A surface that mixes exposed hydrophobic side chains with acids, bases and long stretches of loop asks several things of a binder at once. It must cover the nonpolar groups, accommodate charges of both signs and offer hydrogen bonds to any backbone it takes away from water. Here the surface belongs to a bacterial cysteine-rich CPCC domain-containing protein, and the binder is a nanobody.

The target sequence, which may be one domain of the protein: MADPDWYSPADARPRLQCPCCDYVTLPERGRYLICPVCFWEDEGLDLDTPDEVSTANHCLTLRQARYNFQLFGACETDMMVHVLPVDEREQFRCRPRRLPKRQD

The starting nanobody: EVQLVESGGGVVQPGGSLRLSCAASGFTFIILYMYWYRQAAGIERELIASISRDGTAYYVDSVKGRFTISRDNSENTMYLQMNSLRAEDTGLYYCAAVVQDRYGDLRKYWGQGTLVTVSS

Here is the predicted structure of the unmutated complex.
């Protein structure tokens, strides 16, 4: 295991990557758990469907939410006050990914 | 399992006041954030106020100065005092909470909603 995909905080459970912010925060995918870094509620969408509407996240798409995270540090503006401070994000590993190109 | 129950909705004249409550029960974990959302007919649910565990409150502009959110952590209850009510405040008001379990995992729970009608 040369490059682990998760960061092990005080509880030693392995974690999986959040599809919105790319931080390795989620103990399980697709169970409506909230990522503490960006506050995305994970219903199981991922980068293979970046334009699918997420009802759990007020009808945002991952494309929109990933852009929002880059711009102001949360999946949507209403969650900016709830996300972990930037210095506390360091407890989680981040593995940046790129969205597939949108086709016309 | 966490359960949220709203109460306090009703019919009120413009300029009137209502106080909503949201009681949380069945917990073995910490409630970090609590929220009030509202949904007018034909519109998506919108966040109107939130409150963190330490009592820090946030409001959207349309309710600032008229609504006050508060919480009692010992009773796991949140309140929304709504003053100077307007017809556009009519809607179904939902409580929501972000809960941290003993493993540190976050999950959001929703109440069923309480109806507020502002009409003359």
């Amino acid at each position: 295991m040369a490059d682990p995909d998760w960061y092990s905080p005080a509880d030693a459970r392995p974690r999986l990557q959040c599809p919105c912010c790319d931080y390795v925060t989620l103990p399980e995918r697709g169970r409506y758990l909230i990522c503490p870094v960006c506050f995305w509620e994970d219903e199981g969408l991922d980068l293979d469907t970046p334009d699918e509407v997420s009802t759990a996240n007020h009808c945002l798409t991952l494309r929109q939410a990933r852009y929002n995270f880059q711009l102001f540090g949360a999946c949507e503006t209403d969650m900016m006050v709830h996300v972990l401070p930037v210095d506390e994000r360091e407890q989680f590993r981040c593995r940046p990914r790129r969205l597939p190109k949108r086709q016309d | 399992e966490v359960q949220l129950v709203e109460s306090g909705g009703g019919v009120v004249q413009p300029g009137g006041s209502l106080r909503l409550s949201c009681a949380a029960s069945g917990f073995t974990f910490i409630i970090l954030y609590m929220y009030w959302y509202r949904q007018a007919a034909g519109i998506e649910r919108e966040l109107i106020a939130s409150i963190s565990r330490d009592g820090t409150a946030y409001y959207v502009d349309s309710v600032k100065g008229r609504f006050t959110i508060s919480r009692d952590n010992s009773e796991n209850t949140m309140y929304l005092q709504m003053n100077s009510l307007r017809a556009e405040d009519t809607g179904l008001y939902y409580c929501a909470a972000v809960v941290q379990d003993r493993y540190g995992d976050l999950r959001k729970y929703w109440g069923q909603g309480t109806l507020v009608t502002v009409s003359s």

All structures here are computed, and each effect on binding is a judgment drawn from a modelled interface, with nothing measured. Residues are numbered sequentially along each chain, not by an antibody scheme. Each variant is made from the working design, the best nanobody so far.

The variant Y33->T + R107->K alters two binder loops. In CDR1, Y33 lies against target F39 and H82 and hydrogen bonds to the H82 backbone, while in CDR3, R107 bonds to the backbone of target R31. The pair is predicted to impair binding and is dropped. No reliable pose emerges. Losing either the aromatic ring or the guanidinium group could be responsible.

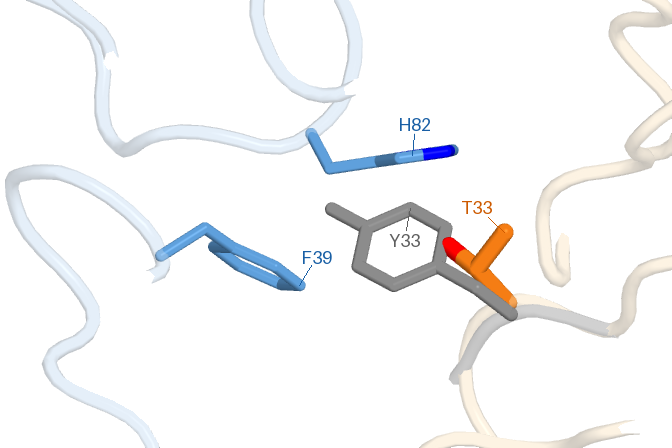
Y33->T is overlaid on the earlier pose, with the old side chain gray, the new one orange, and target F39 and H82 blue. Here and below, any dashes link polar atoms that lie close in one sampled model; the text counts only contacts that most of the models share.

S50->I enlarges a CDR2 serine that only grazes target H82. It comes out behind in the prediction, so serine stays. The complex cannot be placed with confidence, perhaps because a branched side chain needs more room than this position offers.

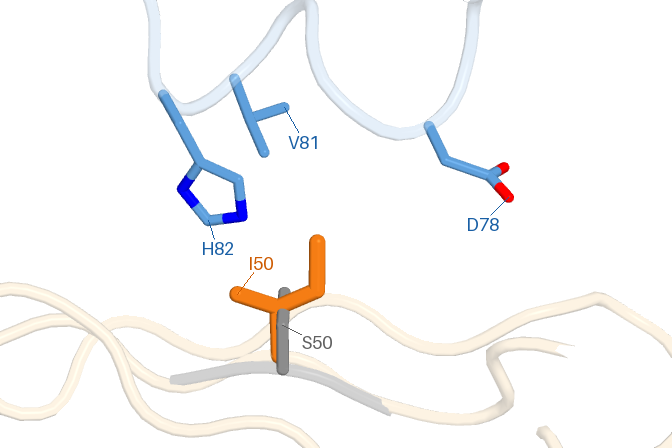
S50->I is overlaid on the earlier pose beside target D78, V81 and H82.

Y58->S removes a CDR2 ring that rests on target V81. Predicted binding is essentially unchanged, and the working design keeps its tyrosine. Serine finds no lasting partner, which suggests that the contact with the valine contributes little.

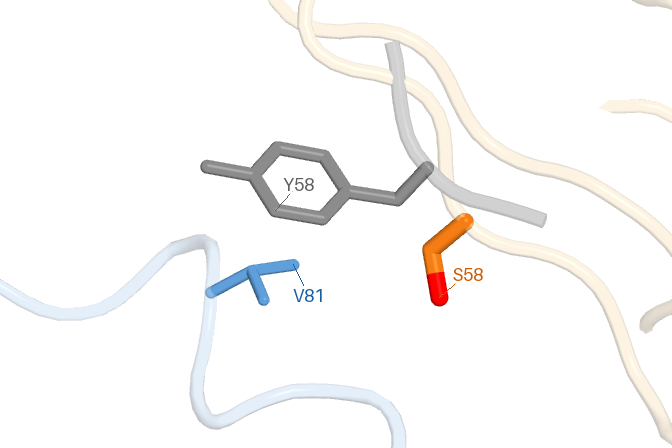
Y58->S is shown with target V81.

Y103->R replaces a CDR3 tyrosine that brushes target D11, R13 and R15. The substitution is predicted to improve binding and enters the working design. R103 lies against target R13 and hydrogen bonds to it through its own backbone. Two positive charges now sit close together, but the closer fit may outweigh their repulsion.

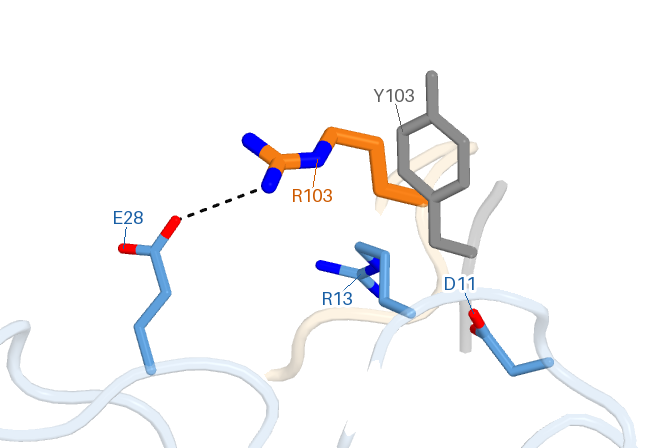
Y103->R is shown with target D11, R13 and E28.

R107->S shortens the arginine that bonds to the backbone of target R31 and now also touches target L33. The variant falls far behind in the prediction and has no dependable pose. Serine probably cannot span the distance to that backbone, a reading consistent with the earlier variant that also gave up this arginine.

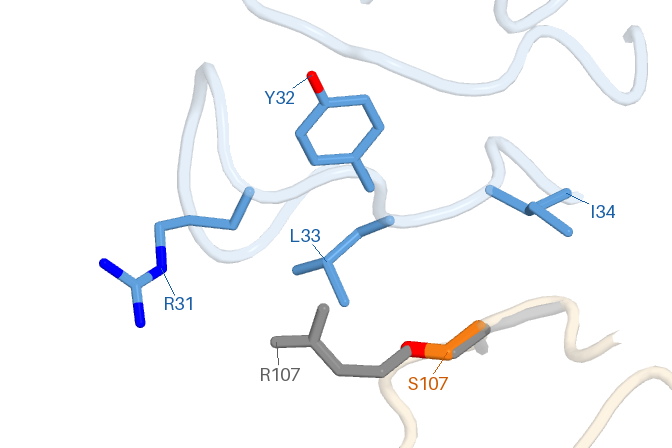
R107->S is overlaid on the earlier pose beside target R31, Y32, L33 and I34.

D54->Y puts a ring in place of a CDR2 aspartate that has no steady partner on the target. It is predicted to impair binding and is set aside. The tyrosine does reach target D3, so the contacts alone do not explain the loss, although partly shielding a carboxylate from water can be costly.

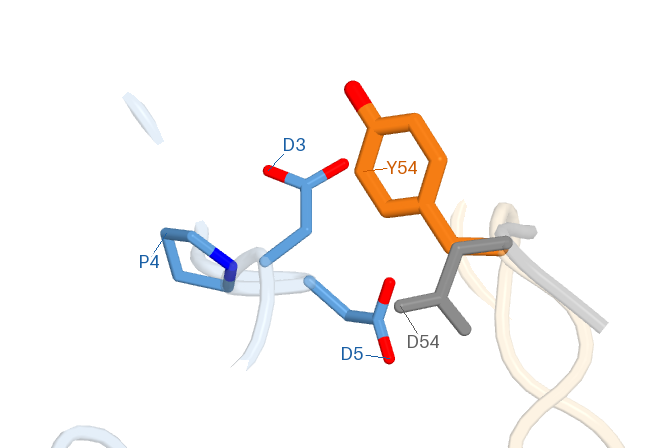
D54->Y is shown with target D3, P4 and D5.

L32->I + D105->M changes a CDR1 leucine resting on target W6 and a CDR3 aspartate that forms a salt bridge with target R13 and touches target L33. The prediction puts this pair far behind, without a trustworthy pose. Methionine cannot keep the salt bridge, and isoleucine branches closer to the backbone than leucine, so either could contribute.

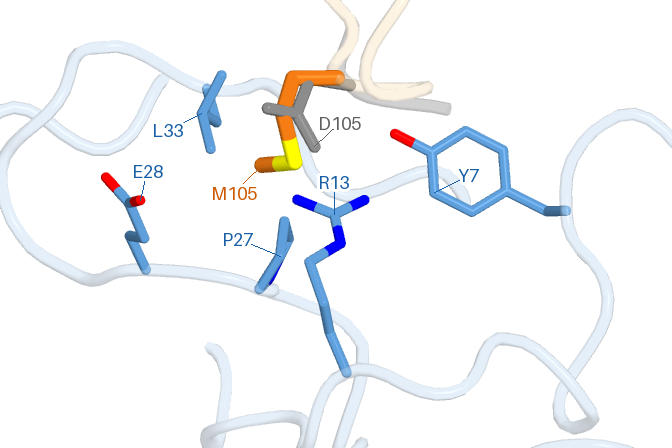
D105->M is overlaid on the earlier pose near target Y7, R13 and L33.

Q100->Y exchanges a CDR3 glutamine that hydrogen bonds to the backbone of target W6. This variant comes out ahead in the prediction and becomes the working design. Y100 lies along target P4, Y7 and S8 and bonds to the S8 backbone. Elsewhere, the backbone of binder G104 gains a bond to target Y7, while binder Y35 loses one to target H82. Tyrosine plausibly suits this N-terminal loop because it offers a broad face and can still hydrogen bond.

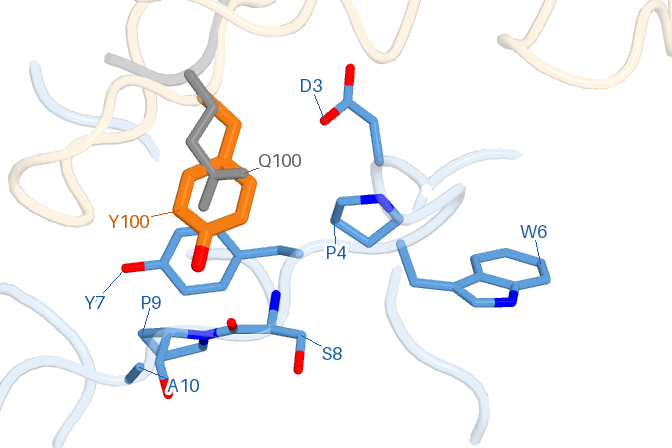
Q100->Y is shown with target P4, W6, Y7 and S8.

G104->D + K108->R makes two substitutions in CDR3. G104 has its backbone bond to target Y7, and K108 makes only glancing contact with target I34 and E41. Together they are predicted to improve binding greatly, and both are carried forward. D104 keeps the backbone bond and adds contact with target P9, while R108 settles against target I34 and forms a salt bridge with target E41. Binder Y100 loses its contact with target P4. Arginine's reach and the added surface of aspartate may both help, but their shares cannot be separated.

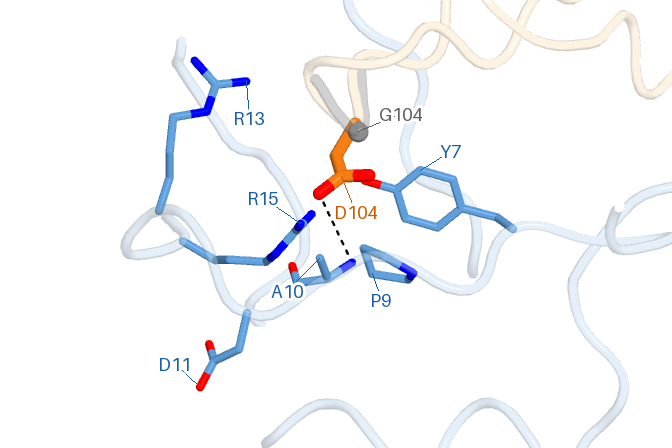
G104->D is shown with target Y7, P9, R13 and R15.

Y100->M replaces the ring that touches target Y7 and bonds to the backbone of target S8. The variant comes out behind in the prediction, and tyrosine stays. Methionine preserves the first contact but not the hydrogen bond. Binder R53 gains contact with target D3 and binder D104 bonds to the backbone of target D11, while binder F29 leaves target P4. Nonpolar contact alone seems a poorer match for this position.

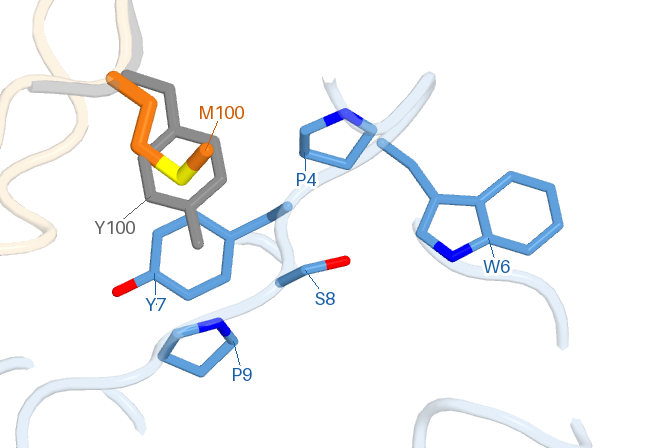
Y100->M is shown with target P4, Y7 and S8.

R53->M neutralizes a CDR2 arginine that forms a salt bridge with target D3 and leans on target D5. It is predicted to impair binding severely. Methionine holds no stable contact, and in CDR1, F29 loses target P4 while I30 loses target D3 and P4. The charge pair may be what holds the target's N-terminus against these neighbors.

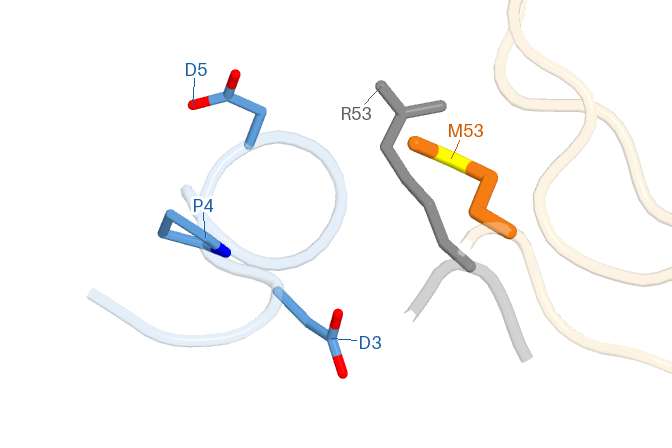
R53->M is shown with target D3, P4 and D5.

R53->P replaces the same arginine, paired with target D3, by a rigid ring. This variant also lands far behind in the prediction. Proline touches target D5 and binder Y100 gains contact with target S8, but the salt bridge is gone, binder F29 loses target P4 and binder I30 loses target D3. The missing charge is the likely common cause, though proline may also strain the loop.

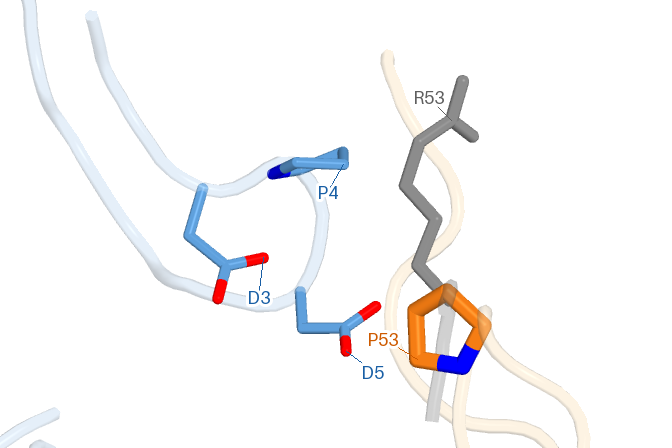
R53->P is shown with target D3, P4 and D5.

Y35->E + R53->D introduces two acids, one for a CDR1 tyrosine lying on target H82 and one for the arginine beside target D3 and D5. Binding is predicted to be greatly impaired, and no reliable pose is found. Repulsion among the aspartates would fit the other results at position 53, but the lost ring may matter too.

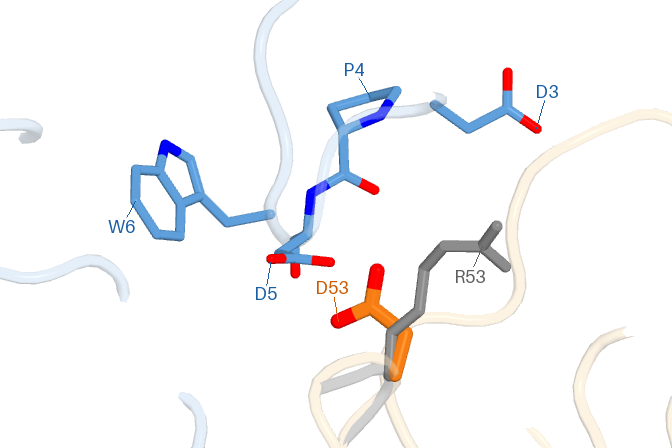
R53->D is overlaid on the earlier pose beside target D3, P4, D5 and W6.

I30->R + R108->I changes the CDR1 isoleucine touching target D3 and P4 and the CDR3 arginine engaging target I34 and E41. The variant trails far behind in the prediction, and its placement is uncertain. Isoleucine cannot pair with glutamate, and arginine may fit poorly against the proline, but neither effect is isolated.

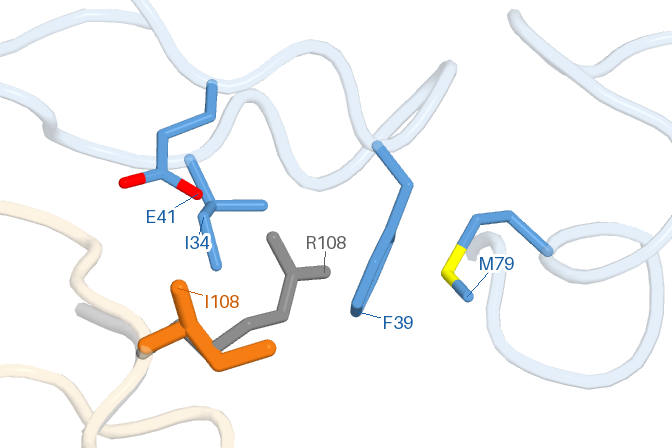
R108->I is overlaid on the earlier pose beside target I34, F39, E41 and M79.

S50->I returns in the current working design, where the serine hydrogen bonds to target H82. Here it is predicted to impair binding by a wide margin. Isoleucine touches the histidine but cannot bond to it. Binder D104 gains a bond to the backbone of target D11, and binder F29 loses target P4. Both tests suggest that a small polar residue fits best, and the lost hydrogen bond may explain the larger penalty.

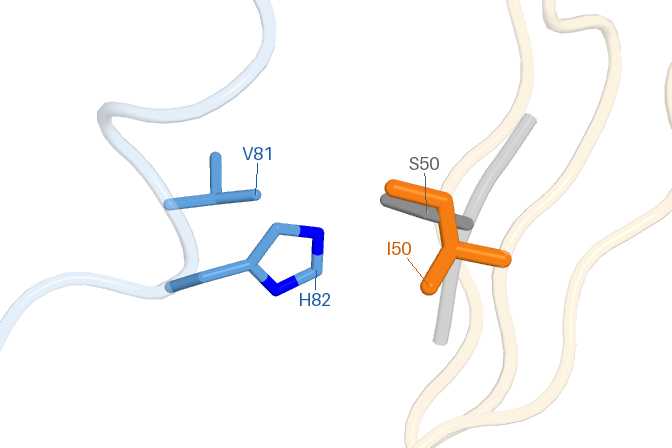
S50->I is shown with target V81 and H82.

D104->Y enlarges the residue that touches target P9 and bonds through its backbone to target Y7. It comes out far behind in the prediction. Tyrosine loses both contacts and merely skims target R13 and P27, while binder F29 and I30 lose their hold on the target's N-terminus. Since glycine and aspartate both allow the backbone bond, bulk is the likely problem.

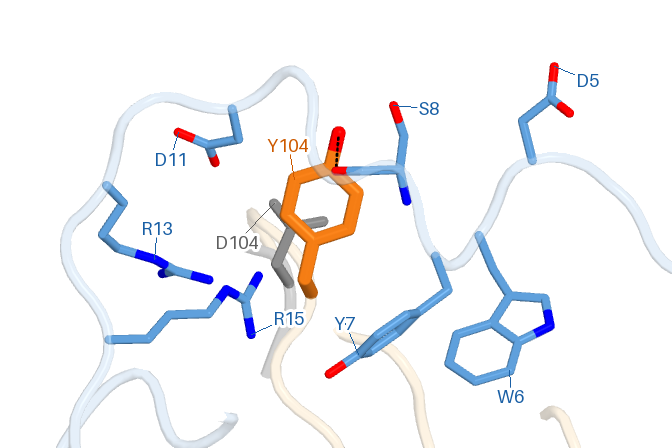
D104->Y is shown with target Y7, S8, D11 and R13.

S50->Y + R108->Y replaces the serine bonded to target H82 and the arginine that meets target I34 and E41. The pair is predicted to impair binding sharply and yields no credible pose. Crowding near the histidine and loss of the salt bridge are both plausible causes.

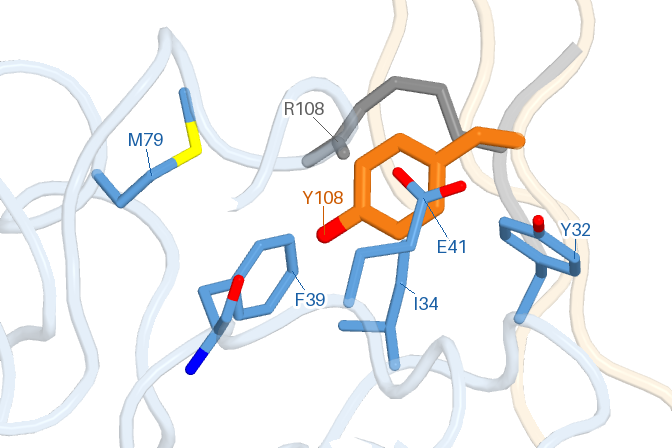
R108->Y is overlaid on the earlier pose near target I34, F39 and E41.

The best design overall carries Q100->Y + Y103->R + G104->D + K108->R, all in CDR3. It comes out far ahead of the starting nanobody in the prediction, with a confidently modelled interface.

Its sequence: EVQLVESGGGVVQPGGSLRLSCAASGFTFIILYMYWYRQAAGIERELIASISRDGTAYYVDSVKGRFTISRDNSENTMYLQMNSLRAEDTGLYYCAAVVYDRRDDLRRYWGQGTLVTVSS

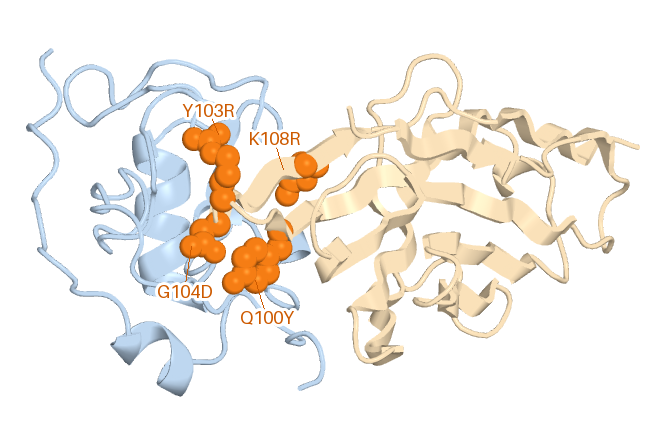
The final complex has the target in pale blue and the binder in pale orange, with side chains that differ from the start as orange spheres.

The predictions favor a binder that engages both the target's N-terminal loop and its hydrophobic strand residues. Along the loop, they favor arginine at binder position 53 facing target D3, a hydrogen-bonding aromatic at 100, arginine over tyrosine at 103 and a compact residue such as aspartate at 104. Binder V98 and L106 cover target I34 in the model, though neither is varied. Around them, the favored binder keeps R107 reaching the backbone of target R31 and, on evidence from paired substitutions only, D105 and R108 opposite target R13 and E41.

At target H82, the predictions prefer a small polar residue at binder position 50 and, less certainly, the rings of binder Y33 and Y35, whereas binder Y58 appears dispensable. They disfavor removing the charge at 53, shortening 107 and adding bulk at 50, 54 or 104, even where the larger side chain finds a new contact.